# Shaping a minibinder against a DUF429 protein

Our target was a DUF429 domain-containing protein from Nitrososphaerota. The site was a stretch of loops and neighbouring helices, where hydrophobic side chains lay among arginines and lysines.

The target sequence: MASAVGVDLAGSPRNWTGLCHLDELLGCEVAKVHGDEEIVDFIVERPPSIVAIDAPLTLPRGDRAGSMRECDRALRRMGLRPLPLTLRSMRLLTMRGIRLRERLEDLGFKVIEVFPTGAQKILGISTKRVERLREDLRRLGLKNLPMDVDGDILDAATCALIGILHLKGLCVEVGDPEEGVIVMPKRFK

The starting binder, 63 residues long: MESMTSREVFKEIFGREPPEEFVSNKIVSPEEVKILKDYLSEDNLSDEEIDYFAKQLRSLEKR

Co-folded model of the target and the binder:
């Protein structure tokens, strides 16, 4: 049974993290939470086949203070622009993401790093307007997506969708496996 | 030390308003402005690349 949780992780628990559980029929259950315990509770309450997190889950090899991993360079070659890891907010997000990944892996979950803005571009769906993105996701098959969700929830839903696509063999991993990879949908015609 | 919003950072780097996406008015430190300018110093960014970056700047508000 292929199910996924998408996590649009905030760098600080002061801010909202978006969550989306997608079941095997692409039915949505969504939430916004603050703390890591709430994130883990959402995941363990209805355990998914995969967890997909919108956050860097690794540091650059050789220079842990560096701004880019090989997966980030790969995204840049594709015309995408992930934020540099040297921004303070990105450093905080990365350290939180690594800690969360390790905790989830210790609980037995498969965890992947995703980049929902890049995935939305590849899928040919909106990256700009919340109302259009919501409709695009519904047309891709997501069910029970509330009418009044914001971009955080829609990015979490995108992350969950990438997780489902990955389980179906419809994604590629970009980057250096020894440094960290980002899972992206394959291009569609 | 001068601080800037994400919208002001976009204007400083690209010399124009964000293309169709509202970016955050969250205050960005001078150190972060320099990091972003250095990171985006490459010539020939397309309008499409700028649009994706504008979305990424908006997400900075949430982190």
């Amino acid at each position: 049974m292929a199910s996924a949780v998408g996590v649009d992780l905030a760098g600080s628990p002061r801010n909202w993290t978006g969550l989306c559980h997608l079941d095997e029929l692409l039915g949505c259950e969504v939430a916004k939470v603050h703390g890591d315990e709430e994130i883990v509770d959402f995941i363990v309450e209805r355990p998914p086949s995969i967890v997909a997190i919108d956050a860097p889950l690794t540091l650059p090899r050789g220079d842990r203070a560096g701004s880019m991993r090989e997966c980030d360079r790969a995204l840049r070659r594709m015309g995408l622009r992930p934020l540099p890891l040297t921004l303070r907010s990105m450093r905080l997000l990365t350290m939180r993401g690594i800690r969360l990944r390790e905790r989830l892996e210790d609980l037995g979950f498969k965890v992947i790093e995703v980049f929902p803005t890049g995935a939305q571009k590849i899928l040919g769906i909106s990256t700009k307007r919340v109302e259009r993105l919501r409709e695009d996701l519904r047309r891709l098959g997501l069910k029970n997506l509330p009418m009044d969700v914001d971009g955080d929830i829609l990015d979490a839903a995108t992350c969950a969708l990438i997780g489902i696509l990955h389980l179906k063999g419809l994604c590629v991993e970009v980057g250096d496996p020894e440094e960290g990879v980002i899972v992206m949908p394959k291009r569609f015609k | 030390m001068e601080s800037m919003t994400s919208r002001e950072v976009f204007k400083e780097i690209f010399g124009r308003e964000p293309p169709e996406e509202f970016v955050s008015n969250k205050i960005v430190s001078p150190e972060e402005v320099k990091i972003l300018k250095d990171y985006l110093s490459e010539d020939n960014l397309s309008d499409e690349e700028i649009d994706y970056f504008a979305k990424q700047l908006r997400s900075l508000e949430k982190r």

Every structure and outcome here was predicted by computer, and none was tested in the laboratory.

In the starting model, the binder's second helix lay along the target loop around P84 and L87, while its third helix reached the target's L83, F115 and T117. Each round altered the best design so far, which I will call the template.

## The two contact helices

Round one brought E32→D, Y52→F and K55→Q, and relative to the starting design, predicted binding improved. In helix 2, D32 kept the glutamate's contacts with target L87 and the R88 backbone. In helix 3, the tyrosine had rested on target T117, K121 and T127, whereas F52 settled against L80, F115, T117 and G118. Q55 gave up a salt bridge to target D155 and a hydrogen bond to Q120, bonding to T127 instead.

Losing its hydroxyl may have let the ring occupy a more hydrophobic spot, but no substitution was tested alone. All three entered the template.

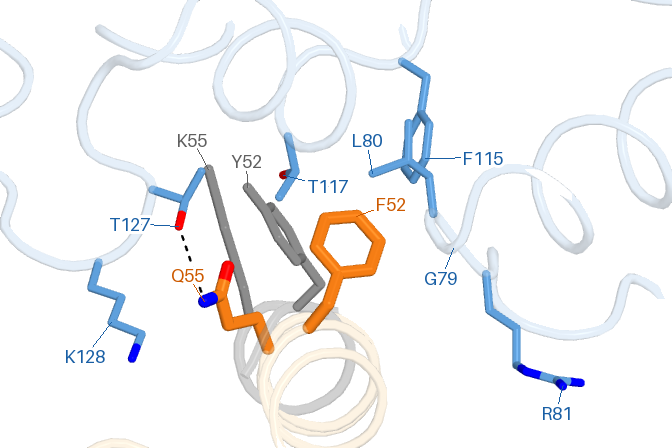
Y52→F and K55→Q, with old side chains in gray, new ones in orange, and target residues including L80, F115, T117 and T127 in blue. Here and below, any dashes link polar atoms that lie close in one sampled model; the text follows the consensus of the predictions, so the two can differ.

When the binder carried V9→L and E48→D, in round two, its predicted affinity rose. Position 9, in helix 1, had no lasting contact with the target in either form. In helix 3, E48 had formed a salt bridge with target K121, which the shorter aspartate only grazed in this model. The contacts did not explain the gain. Both substitutions were kept.

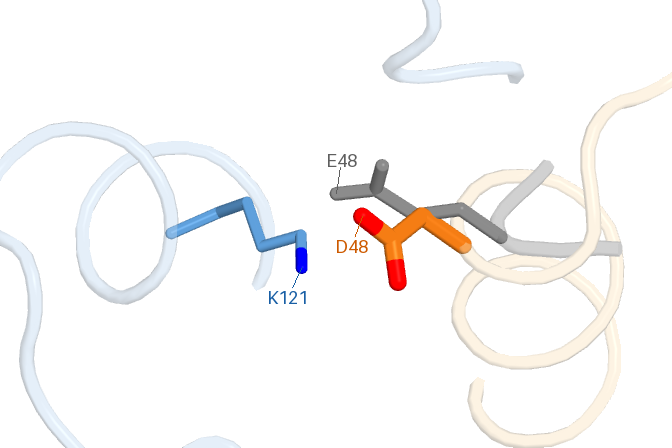
E48→D beside target K121.

In round three, L36→E produced far looser predicted binding than the template. The helix 2 leucine had nestled against target P84 and L87, and with glutamate there the binder could not be placed reliably at all. The likely reason was the cost of pressing a charge against a nonpolar surface. Leucine stayed.

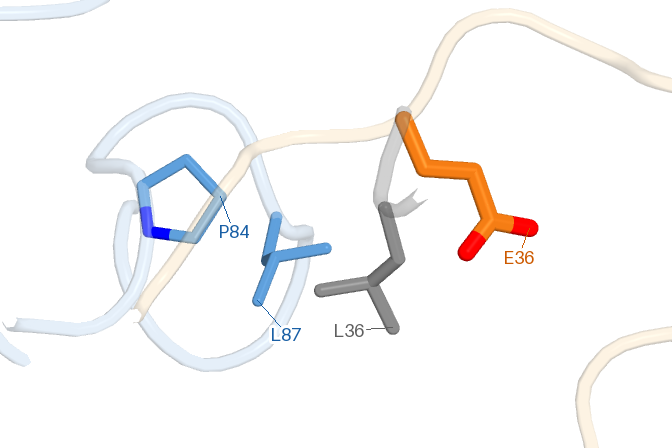
L36→E near target P84 and L87, with the variant laid onto the earlier design's pose.

## The edge around target T127 and K128

Round four tried E21→D, and predicted binding was essentially unchanged. The glutamate, in a binder loop, had leaned on target K128, while aspartate scarcely reached it. That contact apparently mattered little, at least with the negative charge preserved. The template remained as it was.

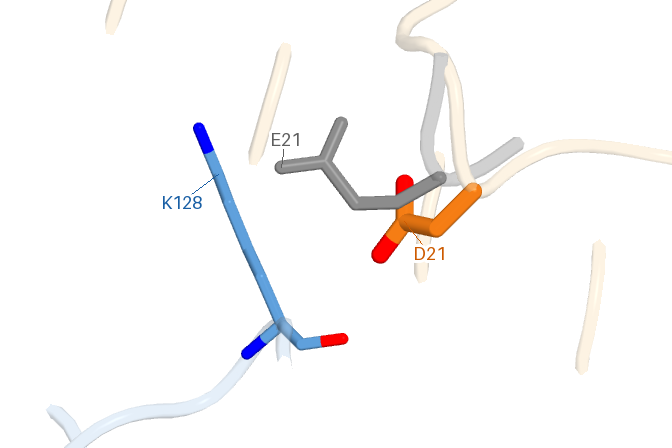
E21→D beside target K128.

With E49→D and Q55→K in helix 3, in round five, the binder's computed affinity fell. Position 49 exchanged contact with target G79 for a salt bridge to R81. The restored lysine touched target T117 and kept a hydrogen bond to the T127 backbone, but lost the one to its side chain. Meanwhile, the binder's Y39 and L40 came away from target R81. Either substitution could have been responsible, and neither was kept. Notice that a new salt bridge did not guarantee a better design.

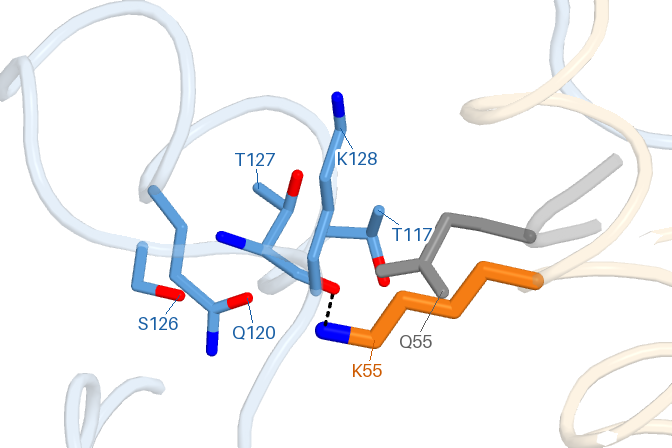
Q55→K among target T117, Q120, T127 and K128.

## Helix 2 and the loop facing target R81

In round six, L40→A gave looser modelled binding than the template. The leucine, at the end of helix 2, had lain against target R81, whose long side chain offers a packing surface as well as a charge. Alanine made no lasting contact, and the binder's F53 also left R81. A methyl group was probably too short for the job, and L40 was retained.

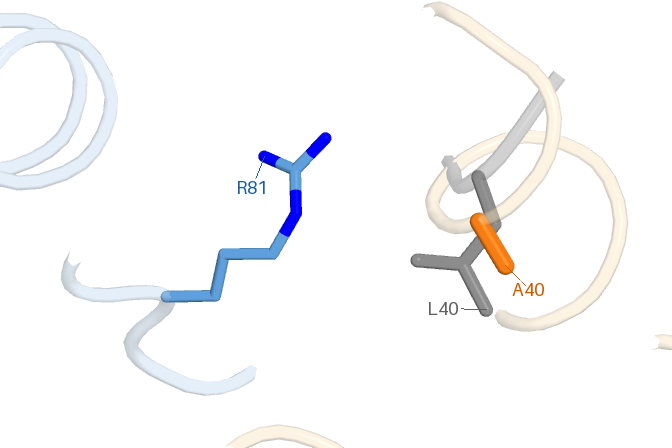
L40→A beside target R81.

Round seven introduced S41→K next door, and predicted binding improved. Neither residue at this loop position held on to the target. Elsewhere, the binder's F22, F52 and L60 gained contacts with target K128, K121 and S89, respectively. The benefit may have been indirect, through the way the loop positioned the helices. K41 joined the template.

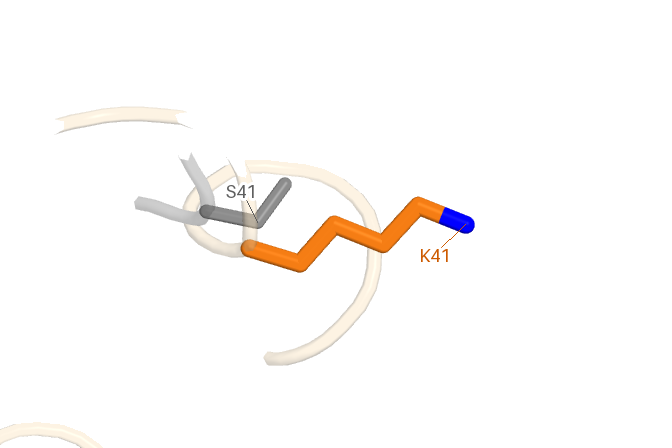
S41→K, with no target residue close enough to be drawn.

When the binder carried L45→F and L57→I, in round eight, its expected affinity fell steeply. In the loop, phenylalanine rested on target R81, which leucine had only brushed. However, the binder's Y39 and L40 lost their packing against that arginine, and D43 lost its salt bridge to it. In helix 3, isoleucine nearly let go of target L83. The ring may have displaced R81's other partners, or the β-branched isoleucine may have fitted poorly. Both were discarded.

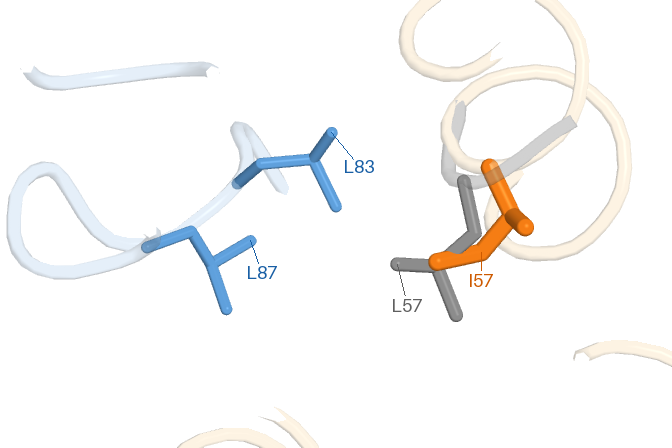
L57→I near target L83 and L87.

In round nine, L40→V produced weaker predicted binding than the template. Like alanine, valine failed to keep hold of target R81, and the binder's F53 also slipped off target L83. Together, the two rounds suggested that being hydrophobic was not enough here without leucine's reach. L40 stayed again.

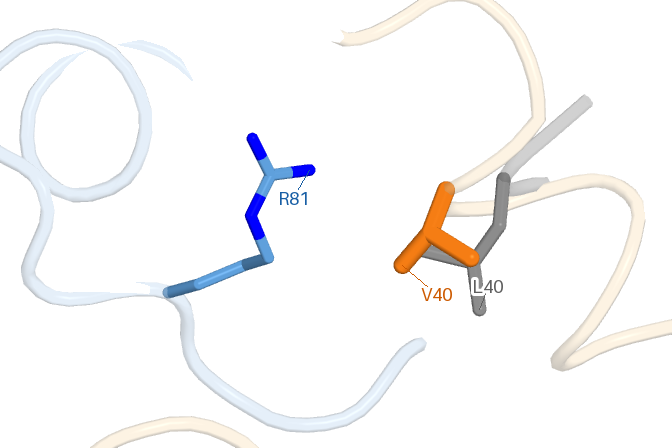
L40→V beside target R81.

Round ten tested K34→Q in helix 2, and computed binding deteriorated. Neither side chain engaged the target consistently, and the binder's D51 and R63 even gained salt bridges to target K128 and D8. The contacts offered no explanation, and the template kept K34.

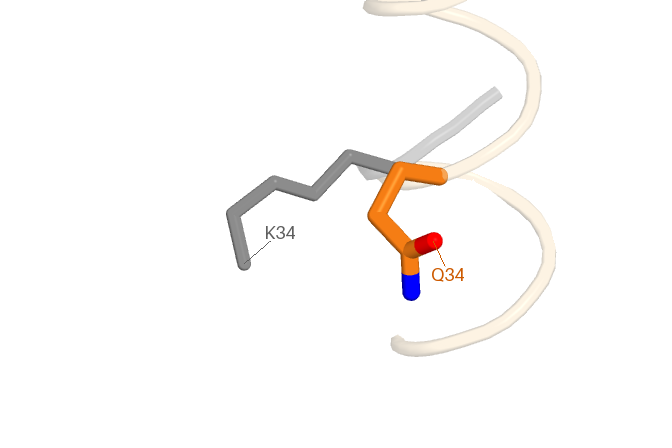
K34→Q, with no target residue near enough to show.

## Helix 3 and its surroundings

With L36→Y and Q56→W, in round eleven, predicted affinity dropped sharply. L36 had covered target P84 and L87, while Q56, in helix 3, had fitted against target L83 and F115 and hydrogen-bonded to the R81 backbone. The variant had no dependable bound arrangement. Large rings plausibly overfilled one or both places, and neither was adopted.

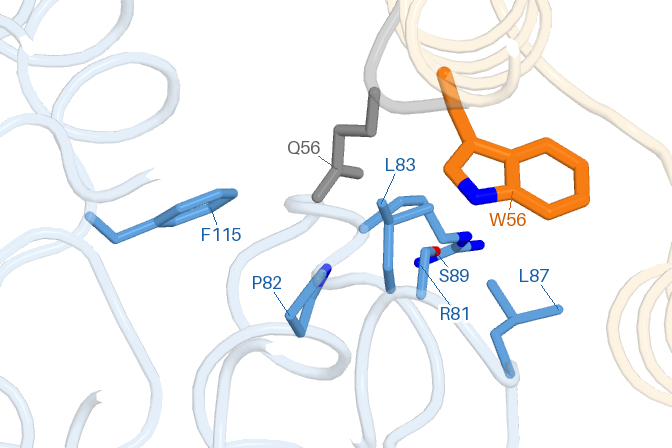
Q56→W among target R81, P82, L83 and F115.

In round twelve, D48→Y and R63→K gave much looser modelled binding than the template. By then, D48 formed a salt bridge with target K121, and tyrosine replaced it with simple packing. At the binder's C-terminus, lysine kept the arginine's contacts with target A10 and N15, but lost hydrogen bonds to the L9, G11 and D54 backbones and a salt bridge to D54. Polar losses at either position could have contributed. The pair was dropped.

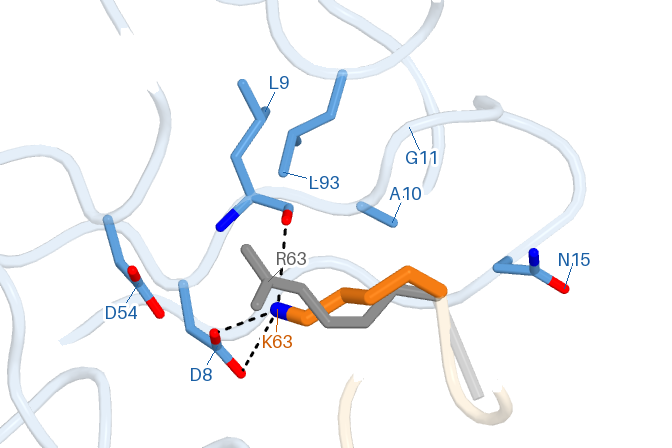
R63→K among target L9, A10, G11, N15 and D54.

Round thirteen made D48→K alone, and predicted binding worsened. The salt bridge to target K121 disappeared, leaving two lysines that hardly met. Like charges repel, so the result suggested a preference for an acid here, consistent with the earlier glutamate and the tyrosine variant. D48 remained.

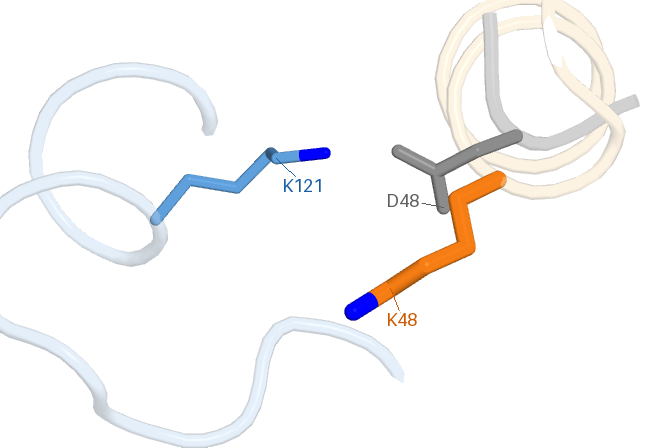
D48→K beside target K121.

When the binder carried V23→K, L40→V and Q56→E, in round fourteen, its computed affinity fell a long way. Loop position 23 had no persistent target contact before or after, and V40 again missed target R81. E56 stayed against target L83 and F115, but its hydrogen bond moved from the R81 backbone to T117. The salt bridge from binder D48 to target K121 was also lost. Valine had already been unfavorable alone, and a charge among hydrophobic neighbours may have added to the cost. None was carried forward.

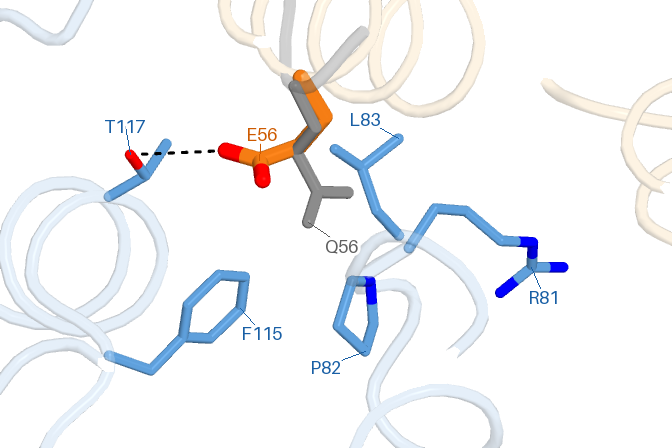
Q56→E among target R81, L83, F115 and T117.

In round fifteen, F52→M produced far weaker predicted binding than the template. The ring had spanned target L80, F115, T117, G118 and K121. Methionine kept L80 and T117 and picked up R81, but lost the rest. A flexible chain apparently could not replace a broad, flat aromatic face, so F52 stayed.

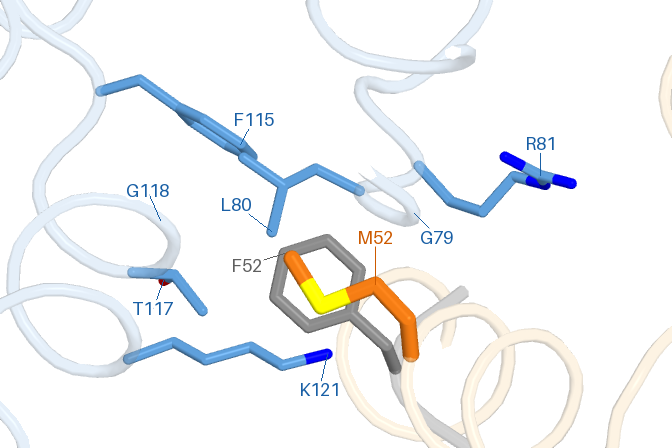
F52→M among target L80, R81, F115, T117, G118 and K121.

## Around the margins of the binding face

Round sixteen brought I50→K in helix 3, and modelled binding improved. Neither residue made sustained contact with the target. Elsewhere, binder E21 met target K128 and binder Q56 hydrogen-bonded to target T117, while the binder's Y39 and L40 lost contact with target R81. These mixed shifts gave no clear explanation, though lysine may have suited an exposed helical position better. K50 was kept.

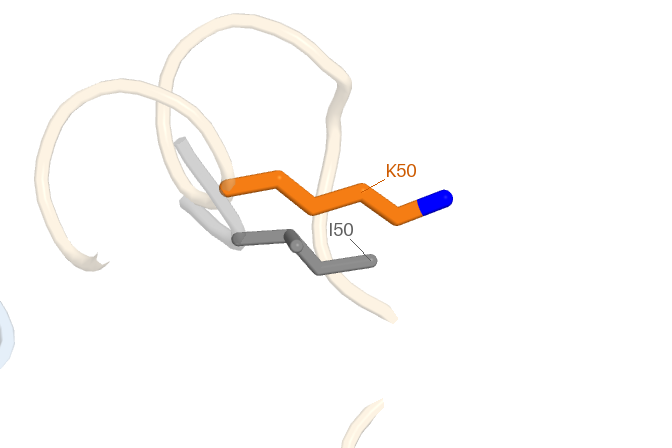
I50→K, with no target residue within drawing distance.

With S6→V in helix 1 and E42→G in the loop after helix 2, in round seventeen, predicted affinity rose. Neither position had a stable target contact in either form, but binder Y39 returned to target R81. Glycine's flexibility might have eased the turn, although its effect could not be separated from valine's. Both were adopted.

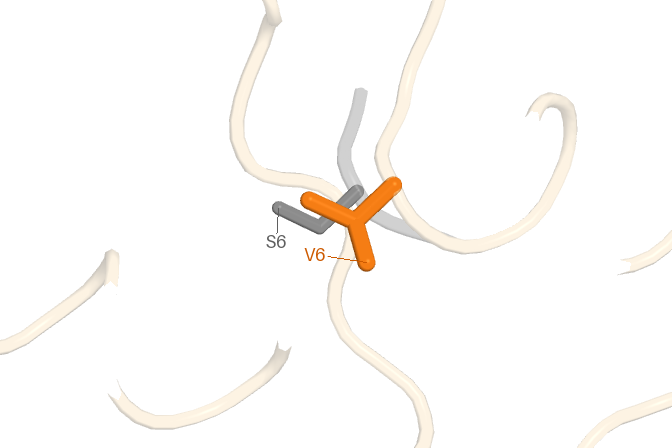
S6→V, with no target residue close enough to appear.

## The interface as a whole

That design was the best overall, with a confidently modelled interface and far better predicted binding than the start. It carried S6→V, V9→L, E32→D, S41→K, E42→G, E48→D, I50→K, Y52→F and K55→Q.

Its sequence: MESMTVRELFKEIFGREPPEEFVSNKIVSPEDVKILKDYLKGDNLSDDEKDFFAQQLRSLEKR

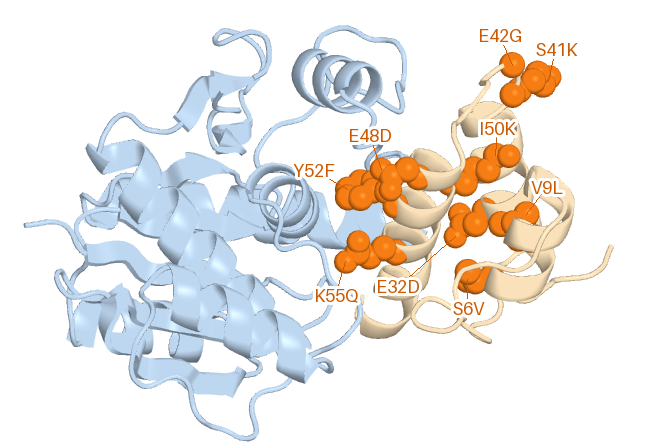
The whole final complex, with the target in pale blue, the binder in pale orange, and side chains that differ from the start as orange spheres.

So what did this target want from a binder? The predictions favored a closely fitted hydrophobic centre. On helix 2, I35 and L36 covered target P84 and L87, Y39 hydrogen-bonded to the target's P82 backbone, and leucine at 40 reached target R81. On helix 3, phenylalanine at 52 lay against target L80, F115 and G118, while F53, L60 and a neutral glutamine at 56 gathered around target L83.

Around that centre, the favored design paired acids with the target's basic residues: D48 with K121, D43 with R76 and R81, and E21 with K128. Only at 48 was the charge itself tested. Positions outside the interface mattered too, with lysine preferred at 34, 41 and 50 for reasons the contacts left open.

The predictions argued against an acid at 36, a shorter side chain at 40, a positive charge at 48 and methionine in place of the ring at 52. Less certainly, because they came in combinations, they also discouraged bulky rings at 36, 45 and 56, an acid at 56, and replacing the terminal arginine.